The starting design is a 114-residue nanobody that lies across a patch of helices and strands on its target, an antibiotic biosynthesis monooxygenase from Bacillaceae.

Target sequence: MQLQLRLLQANEEKGGELFRSLSKVAKSSREENGCIQYVLHRSLEDEDVYVLYETWTDEEALHNHIQSAHYQTYRSEIEPIVKDRSVYKLEKLGS

Starting nanobody: QVQLQESGGGLVQAGGSLRLSCAASGSGLRISAMGWYRQAPGKQREFVAISAGEKINYAGSVKGRFTISRDNAKNTVYLQMNSLEPEDTAVYYCNVEDWGLDYWGQGTQVTVSA

The two are predicted to dock like this:
């Protein structure tokens, strides 16, 4: 299981445009065979900040996702409108 | 691990051209996107150009003057910069996405004199 968190901060006044692009890629991504979860969040403290929480069955599923047409479209569309973008691969910690 | 080697920067007069290159090396590469960013003194780093598979995009300020291209056999991305202006003066950074993670080059200086 591959867990990813993507943080994206839109340029000033570009939050709506970023939301539309993220909503589009999220819809297509949920239809992928290896997608377990793909959830879009907005920060309560900064309306220009969005967070994607993603869970994939394995690394091959993630690879297929990042090579997909809808991922490529998302990546190219957002670059002119984002100020900052971060990706974290996560390991669930036991308690 | 991905190693990035940038080249092609330098000093050029306004109206001139430069070609930047950035070669990615490492084992098991799964590169999905390669791009260029720049940072001028006293400013935040800004987007210049990206190639995500067959999808290409540019910052508005460089459209028509700059061209991004890739040689996938060499895992190398290029930035052809034409009609350079003094406002293009910056450190140019290569960005590569491999297995979903971003890797950044150390930067190459481009200086455009009036």
């Amino acid at each position: 299981m591959q867990l990813q968190l993507r943080l994206l901060q839109a340029n000033e006044e570009k939050g709506g445009e970023l939301f539309r692009s993220l909503s589009k890629v999220a819809k297509s991504s949920r239809e992928e065979n290896g997608c377990i979860q793909y959830v879009l969040h907005r920060s309560l403290e900064d309306e220009d900040v969005y967070v994607l929480y993603e869970t994939w069955t394995d690394e091959e599923a993630l690879h297929n996702h990042i090579q997909s047409a809808h991922y490529q479209t998302y990546r190219s569309e957002i670059e002119p409108i984002v100020k900052d973008r971060s990706v974290y691969k996560l390991e669930k910690l036991g308690s | 691990q991905v190693q990035l080697q940038e080249s092609g920067g330098g000093l050029v007069q306004a109206g001139g051209s430069l070609r930047l290159s950035c070669a990615a090396s490492g084992s098991g590469l799964r590169i999905s996107a390669m791009g260029w960013y720049r940072q001028a003194p006293g400013k935040q780093r800004e987007f210049v150009a990206i190639s995500a598979g067959e999808k290409i995009n540019y910052a508005g300020s460089v459209k028509g003057r700059f061209t991004i291209s890739r040689d996938n056999a060499k895992n190398t991305v290029y930035l052809q910069m034409n009609s350079l202006e003094p406002e293009d003066t910056a450190v140019y950074y290569c960005n590569v996405e491999d297995w979903g993670l971003d890797y950044w080059g150390q930067g190459t200086q481009v200086t455009v004199s009036a």

Residues are numbered sequentially along each chain, not by an antibody scheme. All structures and shifts in binding here come from computation, not experiment.

In CDR1, Arg30 and Ser32 rest on the target's His63 and Ile66. CDR2 covers the target's helical stretch from Gln72 to Glu79, while framework residues Tyr37 and Phe47 gather around that same Glu79. CDR3 reaches the strands and supplies negative charge: Glu97 pairs with the target's Arg75 and Arg85, and Asp102 also meets Arg85. Each variant is built on, and compared with, the best design so far, called the parent.

## K55N+D102R

What happens when K55N removes a positive charge and D102R adds one? The pair is predicted to be harmful. Asn55 lies against the target's Gln72 much as the lysine does, but Arg102 turns a salt bridge with the target's Arg85 into a meeting of like charges. Repulsion is the likely problem, though neither mutation is tested alone.

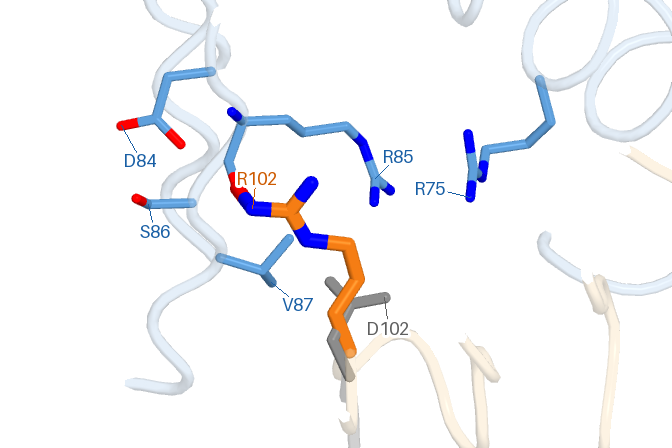
D102R near the target's Arg75 and Arg85, with the old side chain in gray, the new one in orange and target residues in blue. These views use one predicted model apiece and draw its polar contacts as dashes; the text goes by what most predictions agree on, which may be fewer bonds.

## N57L+G100W

How do the hydrophobic side chains of N57L+G100W fare? They come out far behind in the prediction. In the parent, Asn57 hydrogen-bonds to the backbone of the target's Ser76, and Gly100 grazes the target's Ile66 and Val87. The variant cannot be placed reliably, so crowding by tryptophan is only a guess.

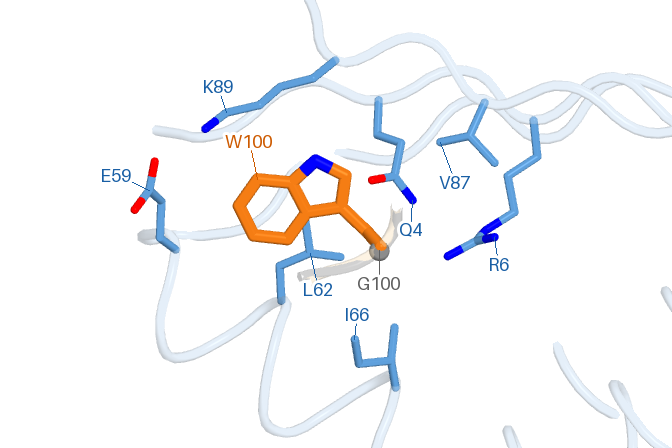
G100W among the target's Gln4, Arg6, Ile66 and Val87.

## G53V+G100N

What if two glycines gain side chains, as in G53V+G100N? The result is computed to be unfavorable. Val53 settles against the target's Gln72, which also bonds to the backbone of the binder's Glu54, and Asn100 hydrogen-bonds to the target's Gln4 and Arg6. These added contacts don't explain the setback.

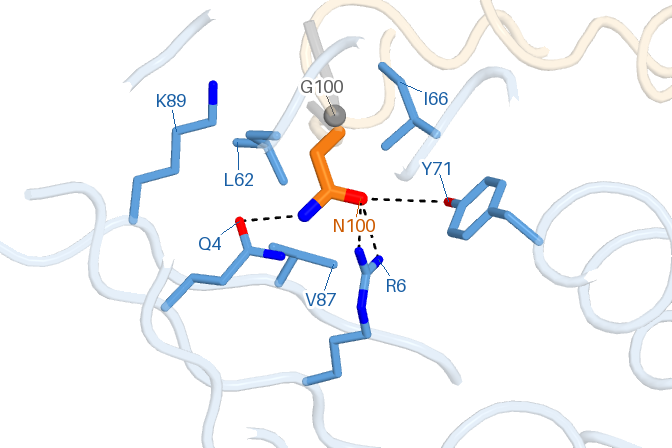
G100N beside the target's Gln4, Arg6 and Ile66.

## N57L+G100Q

Where does N57L+G100Q land? It is predicted to diminish binding greatly. Gln100 hydrogen-bonds to the target's Gln4 and leans on its Ile66 and Tyr71, while Leu57 leaves the target's Ser76 for Pro80. Both variants carrying Leu57 do very poorly, which casts suspicion on it, but both also put a large residue at position 100.

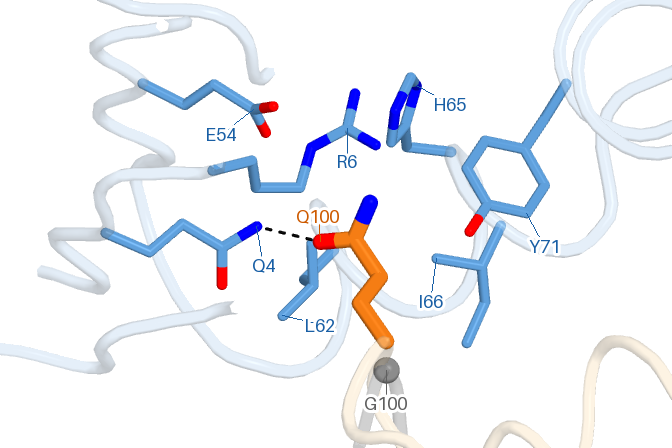
G100Q with the target's Gln4, Ile66 and Tyr71.

## A52L+E97M

How does the interface take to A52L+E97M? The combination is computed to be highly unfavorable, and its position on the target is uncertain. Methionine cannot reproduce Glu97's salt bridges to the target's arginines, and leucine may be too big where Ala52 meets the target's Gln72. Either could be responsible.

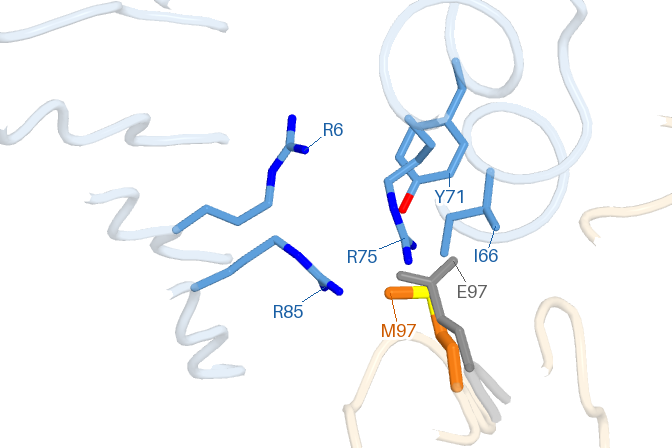
E97M near the target's Tyr71, Arg75 and Arg85.

## R30Q+D102I

What comes of neutralizing two charges with R30Q+D102I? This variant comes out behind in the prediction. Gln30 stays against the target's His63 and adds a hydrogen bond to it. Ile102 still touches the target's Arg85 but cannot pair with its charge, a loss that may outweigh the new bond.

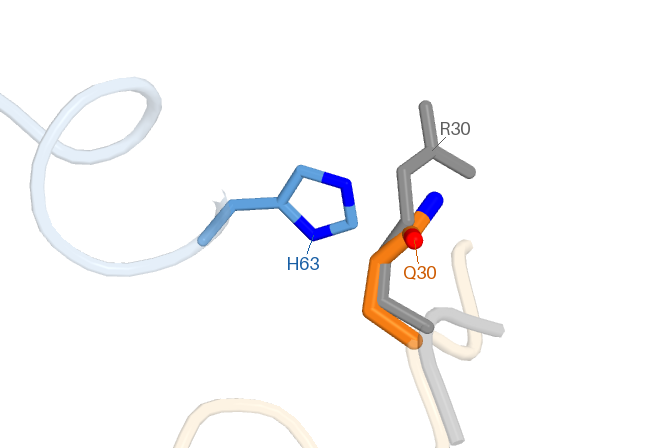
R30Q next to the target's His63.

## G100S

What does G100S do by itself? It is predicted to boost binding, and this variant becomes the parent. Where glycine only skims the surface, serine hydrogen-bonds to the target's strand residues Gln4 and Arg6. The binder's Glu97 also gains a salt bridge to that arginine. A hydroxyl on a short side chain seems able to reach these polar groups while asking for little room.

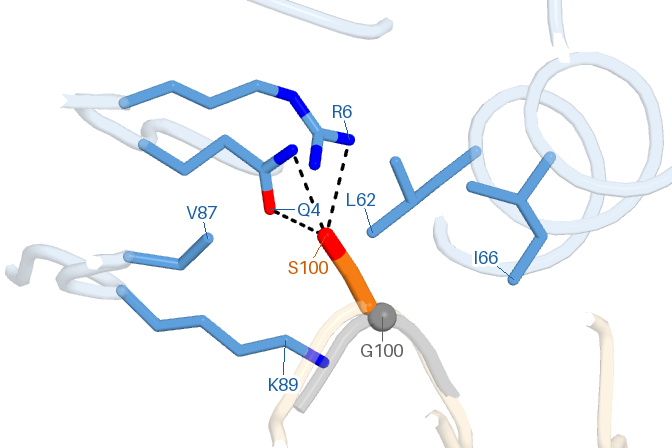
G100S with the target's Gln4, Arg6 and Leu62.

## A52Y+D102E

How does the new parent respond to A52Y+D102E? The pair is predicted to be very harmful, and no dependable bound structure emerges. Glutamate keeps the charge that faces the target's Arg85 but carries it farther out, and tyrosine adds much bulk beside the target's Gln72. This second enlargement of Ala52 hints at limited space without proving it.

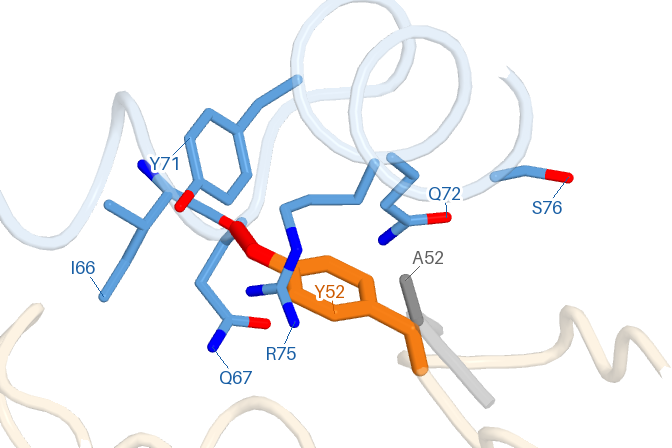
A52Y near the target's Tyr71, Gln72 and Arg75.

## I31S+E97F

What about I31S+E97F, which makes CDR1 more polar and CDR3 less so? It is computed to be unfavorable. Phe97 nestles against the target's Ile66, Tyr71 and Val87 but forfeits the salt bridges to its Arg6 and Arg75 and the hydrogen bond to Tyr71. Ser31 lacks Ile31's backbone bond to the target's Gln67, and Ser100 lets go of the target's Arg6. Hydrophobic contact apparently fails to repay these polar losses.

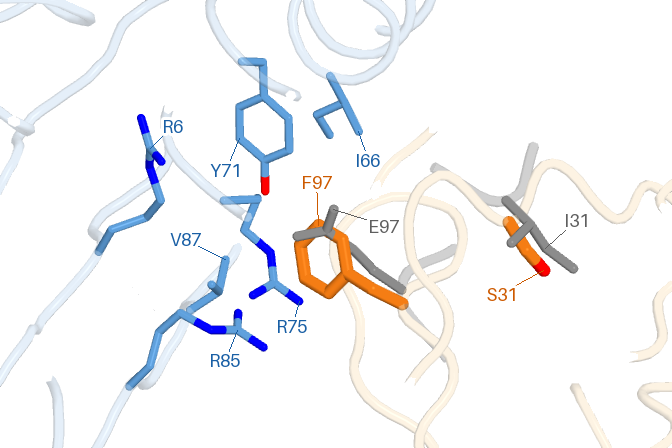
E97F and I31S, with the target's Arg6, Tyr71, Arg75 and Val87.

## N57A+W99D

What follows when N57A+W99D shrinks two side chains? The variant comes out ahead in the prediction, and both mutations carry forward. Trp99 rests on the target's Glu59 and His63; Asp99 gives that up, keeps the backbone hydrogen bond to the target's Lys89 and adds a salt bridge to it. Ala57 loses its predecessor's hydrogen bond but sits against the target's Ser76 and Pro80. The new charge pair is a plausible cause, although the credit cannot be divided.

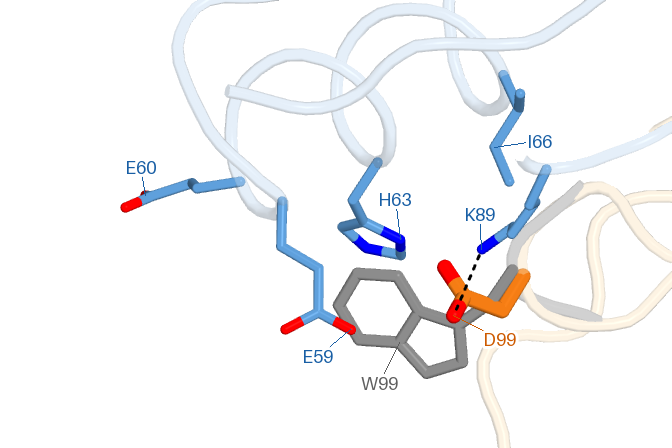
W99D among the target's Glu59, His63 and Lys89.

## G53A

Which way does the single methyl group of G53A tip things? It is predicted to diminish binding. Alanine makes fuller contact with the target's Gln72 than glycine does, so contacts offer no explanation. Perhaps this CDR2 turn needs a backbone shape that glycine adopts most easily, which would also fit the earlier valine.

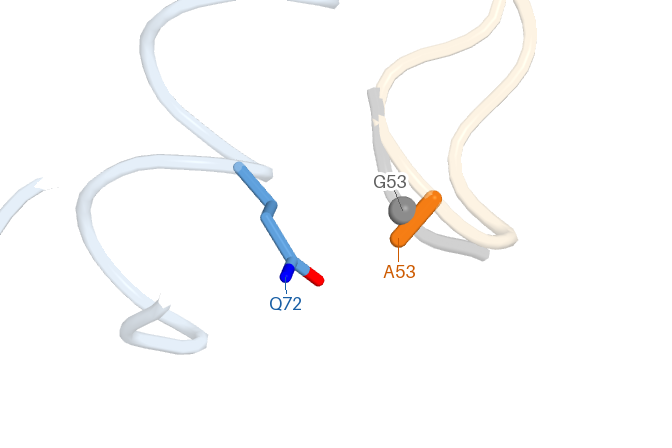
G53A beside the target's Gln72.

## S32G+I50L

How do the modest changes of S32G+I50L play out? Together they are predicted to be helpful, giving a new parent. Gly32 largely withdraws from the target's Ile66, and Leu50 covers the target's Arg75 and Glu79 as isoleucine does. Elsewhere, the binder's Lys55, Ser100 and Leu101 pick up the target's Thr73, Leu62 and Val87, respectively, while Glu97 loses its bridge to the target's Arg85. The nanobody may be seating itself more snugly, through either mutation or both.

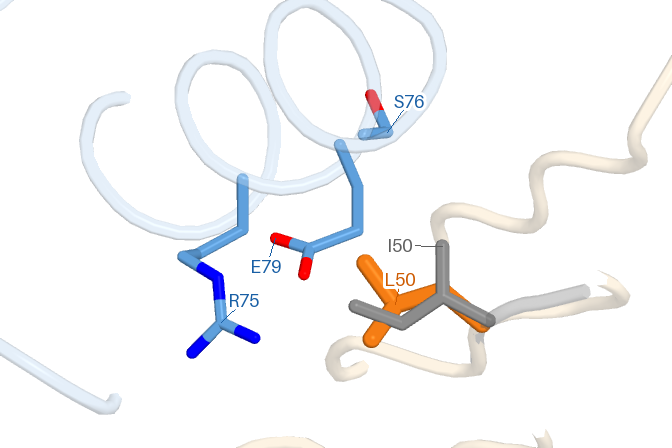
I50L with the target's Arg75, Ser76 and Glu79.

## L50F+S100G

What if L50F+S100G adds a ring and restores a glycine? It comes out far behind in the prediction. Phe50 extends onto the target's Ser76, but Gly100 cannot keep serine's hydrogen bonds to the target's Gln4 and Arg6, and the binder's Ile31 loses its bond to the target's Gln67. Since G100S helps alone, undoing it probably explains part of the drop.

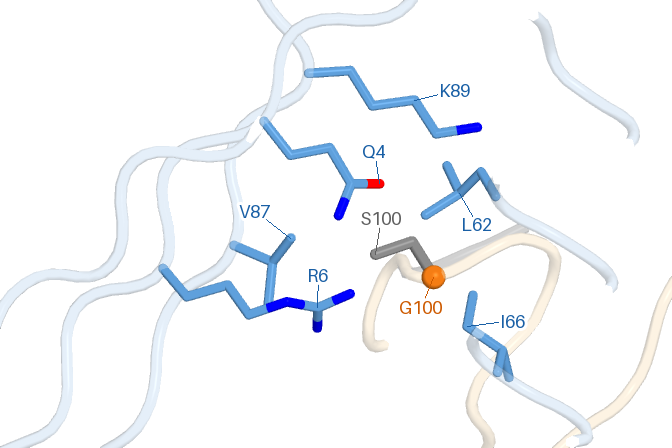
S100G near the target's Gln4, Arg6, Ile66 and Val87.

## E97F

How does E97F behave without a second mutation? It is computed to be strongly unfavorable. The ring retains contact with the target's Ile66 and Tyr71 and adds Val87, yet the Tyr71 hydrogen bond and Arg75 salt bridge vanish. The binder's Ser100 again loses the target's Arg6. This arginine-lined spot appears to need an acid more than extra hydrophobic surface.

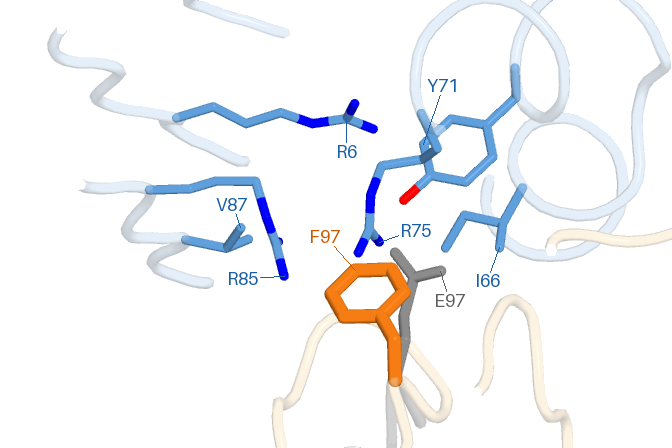
E97F among the target's Ile66, Tyr71, Arg75 and Val87.

## K55S

What is the effect of shortening a CDR2 lysine with K55S? It is predicted to be harmless, with binding about level, so the parent keeps Lys55. Serine holds on to the target's Gln72 but no longer reaches Thr73. Neither that contact nor the positive charge seems to matter much.

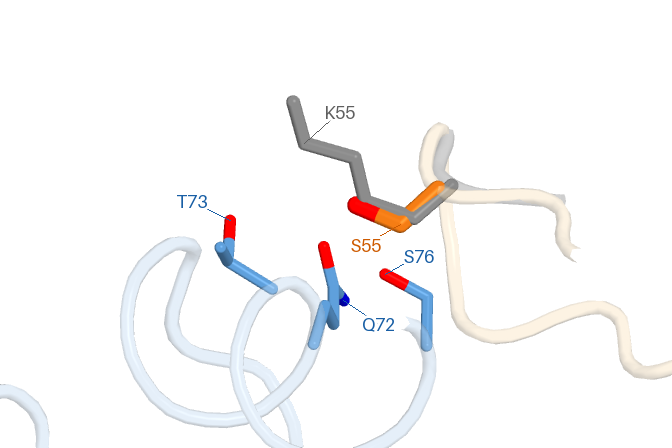
K55S with the target's Gln72, Thr73 and Ser76.

## G53E

And an acid in CDR2, through G53E? This mutation is predicted to be harmful. Glu53 leans on the target's Gln72, which bonds to the backbone of the binder's Glu54, while Lys55 slips off the target's Thr73. Valine, alanine and glutamate all add contact here in variants that lose ground, suggesting that glycine's backbone freedom is what counts.

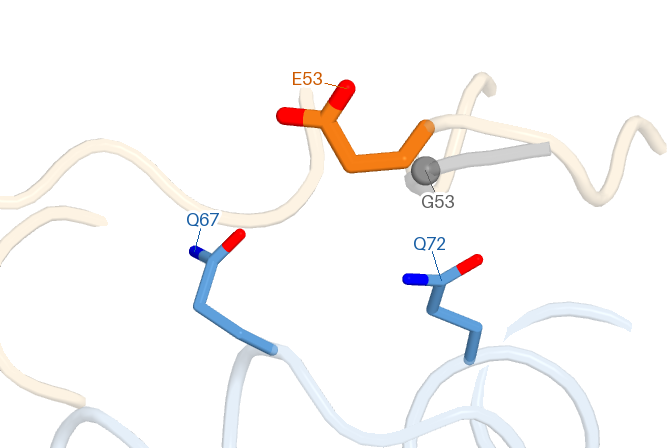
G53E near the target's Gln67 and Gln72.

## S100K

What does a long, positive side chain bring in S100K? It is predicted to diminish binding sharply. Lys100 forms a salt bridge with the target's Glu59 and a backbone bond to its Lys89, but abandons its Gln4 and Arg6. The binder's Asp99 also loses its salt bridge to Lys89. The new charge pair seems a poor trade for the network it displaces.

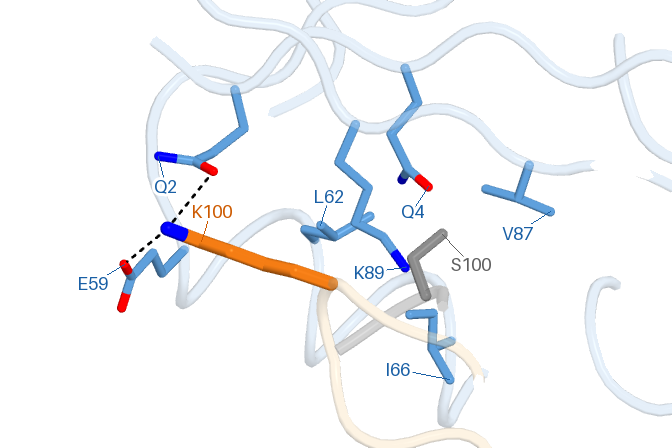
S100K with the target's Gln4, Glu59 and Lys89.

## S100G+D102E

How does S100G+D102E compare with the parent? It is computed to be much less favorable. Glu102 preserves the salt bridge to the target's Arg85, whereas Gly100 again drops the hydrogen bonds to the target's Gln4 and Arg6. The contacts point to the missing serine, though the longer acid may carry its own cost.

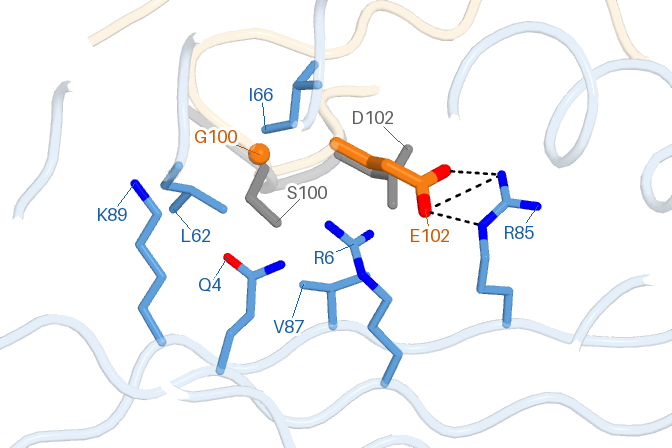
S100G and D102E beside the target's Gln4, Arg6 and Arg85.

## S100T+D102S

What do the two hydroxyl side chains of S100T+D102S do? The variant comes out behind in the prediction. Thr100 touches the target's Gln4, Val87 and Lys89 without making serine's hydrogen bonds, perhaps because its methyl group redirects the hydroxyl. Ser102 loses the target's Arg85, which pairs with the binder's Glu97 instead, and Glu97 gives up its bond to the target's Tyr71. Both mutations may contribute.

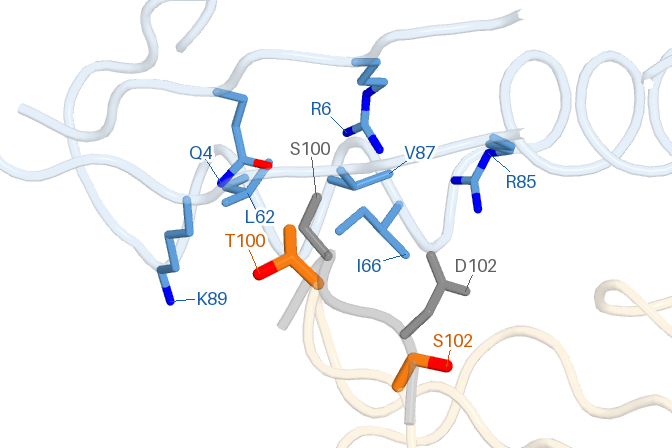
S100T and D102S near the target's Gln4, Arg85, Val87 and Lys89.

## The best design

The best design carries S32G+I50L+N57A+W99D+S100 in place of the original residues, the last of these from G100S. It comes out far ahead of the start in the prediction, with a confidently modelled interface.

Final nanobody: QVQLQESGGGLVQAGGSLRLSCAASGSGLRIGAMGWYRQAPGKQREFVALSAGEKIAYAGSVKGRFTISRDNAKNTVYLQMNSLEPEDTAVYYCNVEDDSLDYWGQGTQVTVSA

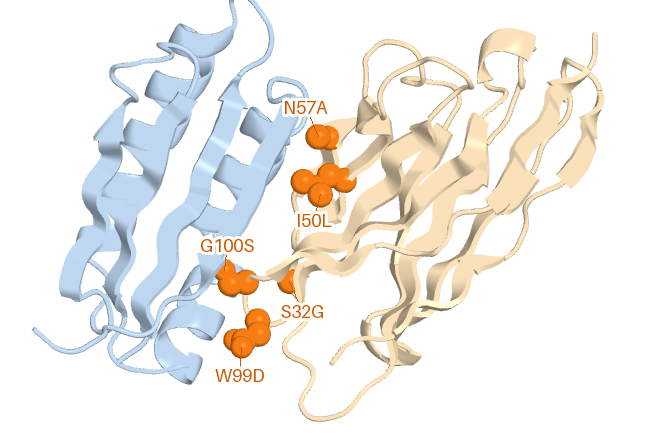
The final complex, with the target in pale blue, the binder in pale orange and side chains that differ from the start as orange spheres.

## What this target wants

The predictions favor an acidic CDR3 facing the target's basic residues: Glu97 with the target's Arg75 and Tyr71, Asp99 with its Lys89, and Asp102 with its Arg85. Amid these acids, they favor a small serine at binder position 100 to hydrogen-bond with the target's Gln4 and Arg6. Single mutations support Glu97 and Ser100, while the case for the aspartates rests on paired changes.

Along the target's helices, the favored binder keeps Tyr37, Phe47 and Leu50 around the target's Glu79, with small residues at its own positions 32, 52, 53 and 57. Of those, Gly53 has the firmest support. Position 55 accepts lysine or serine.

The predictions argue against a hydrophobic residue at binder position 97, any of the tested side chains at 53, and a missing or long side chain at 100. Less certainly, they disfavor bulk at 52 or 57 and losing the acid at 102. On this surface, added contact often fails to improve predicted binding, and short side chains matched to the neighboring charges and polar groups tend to do better.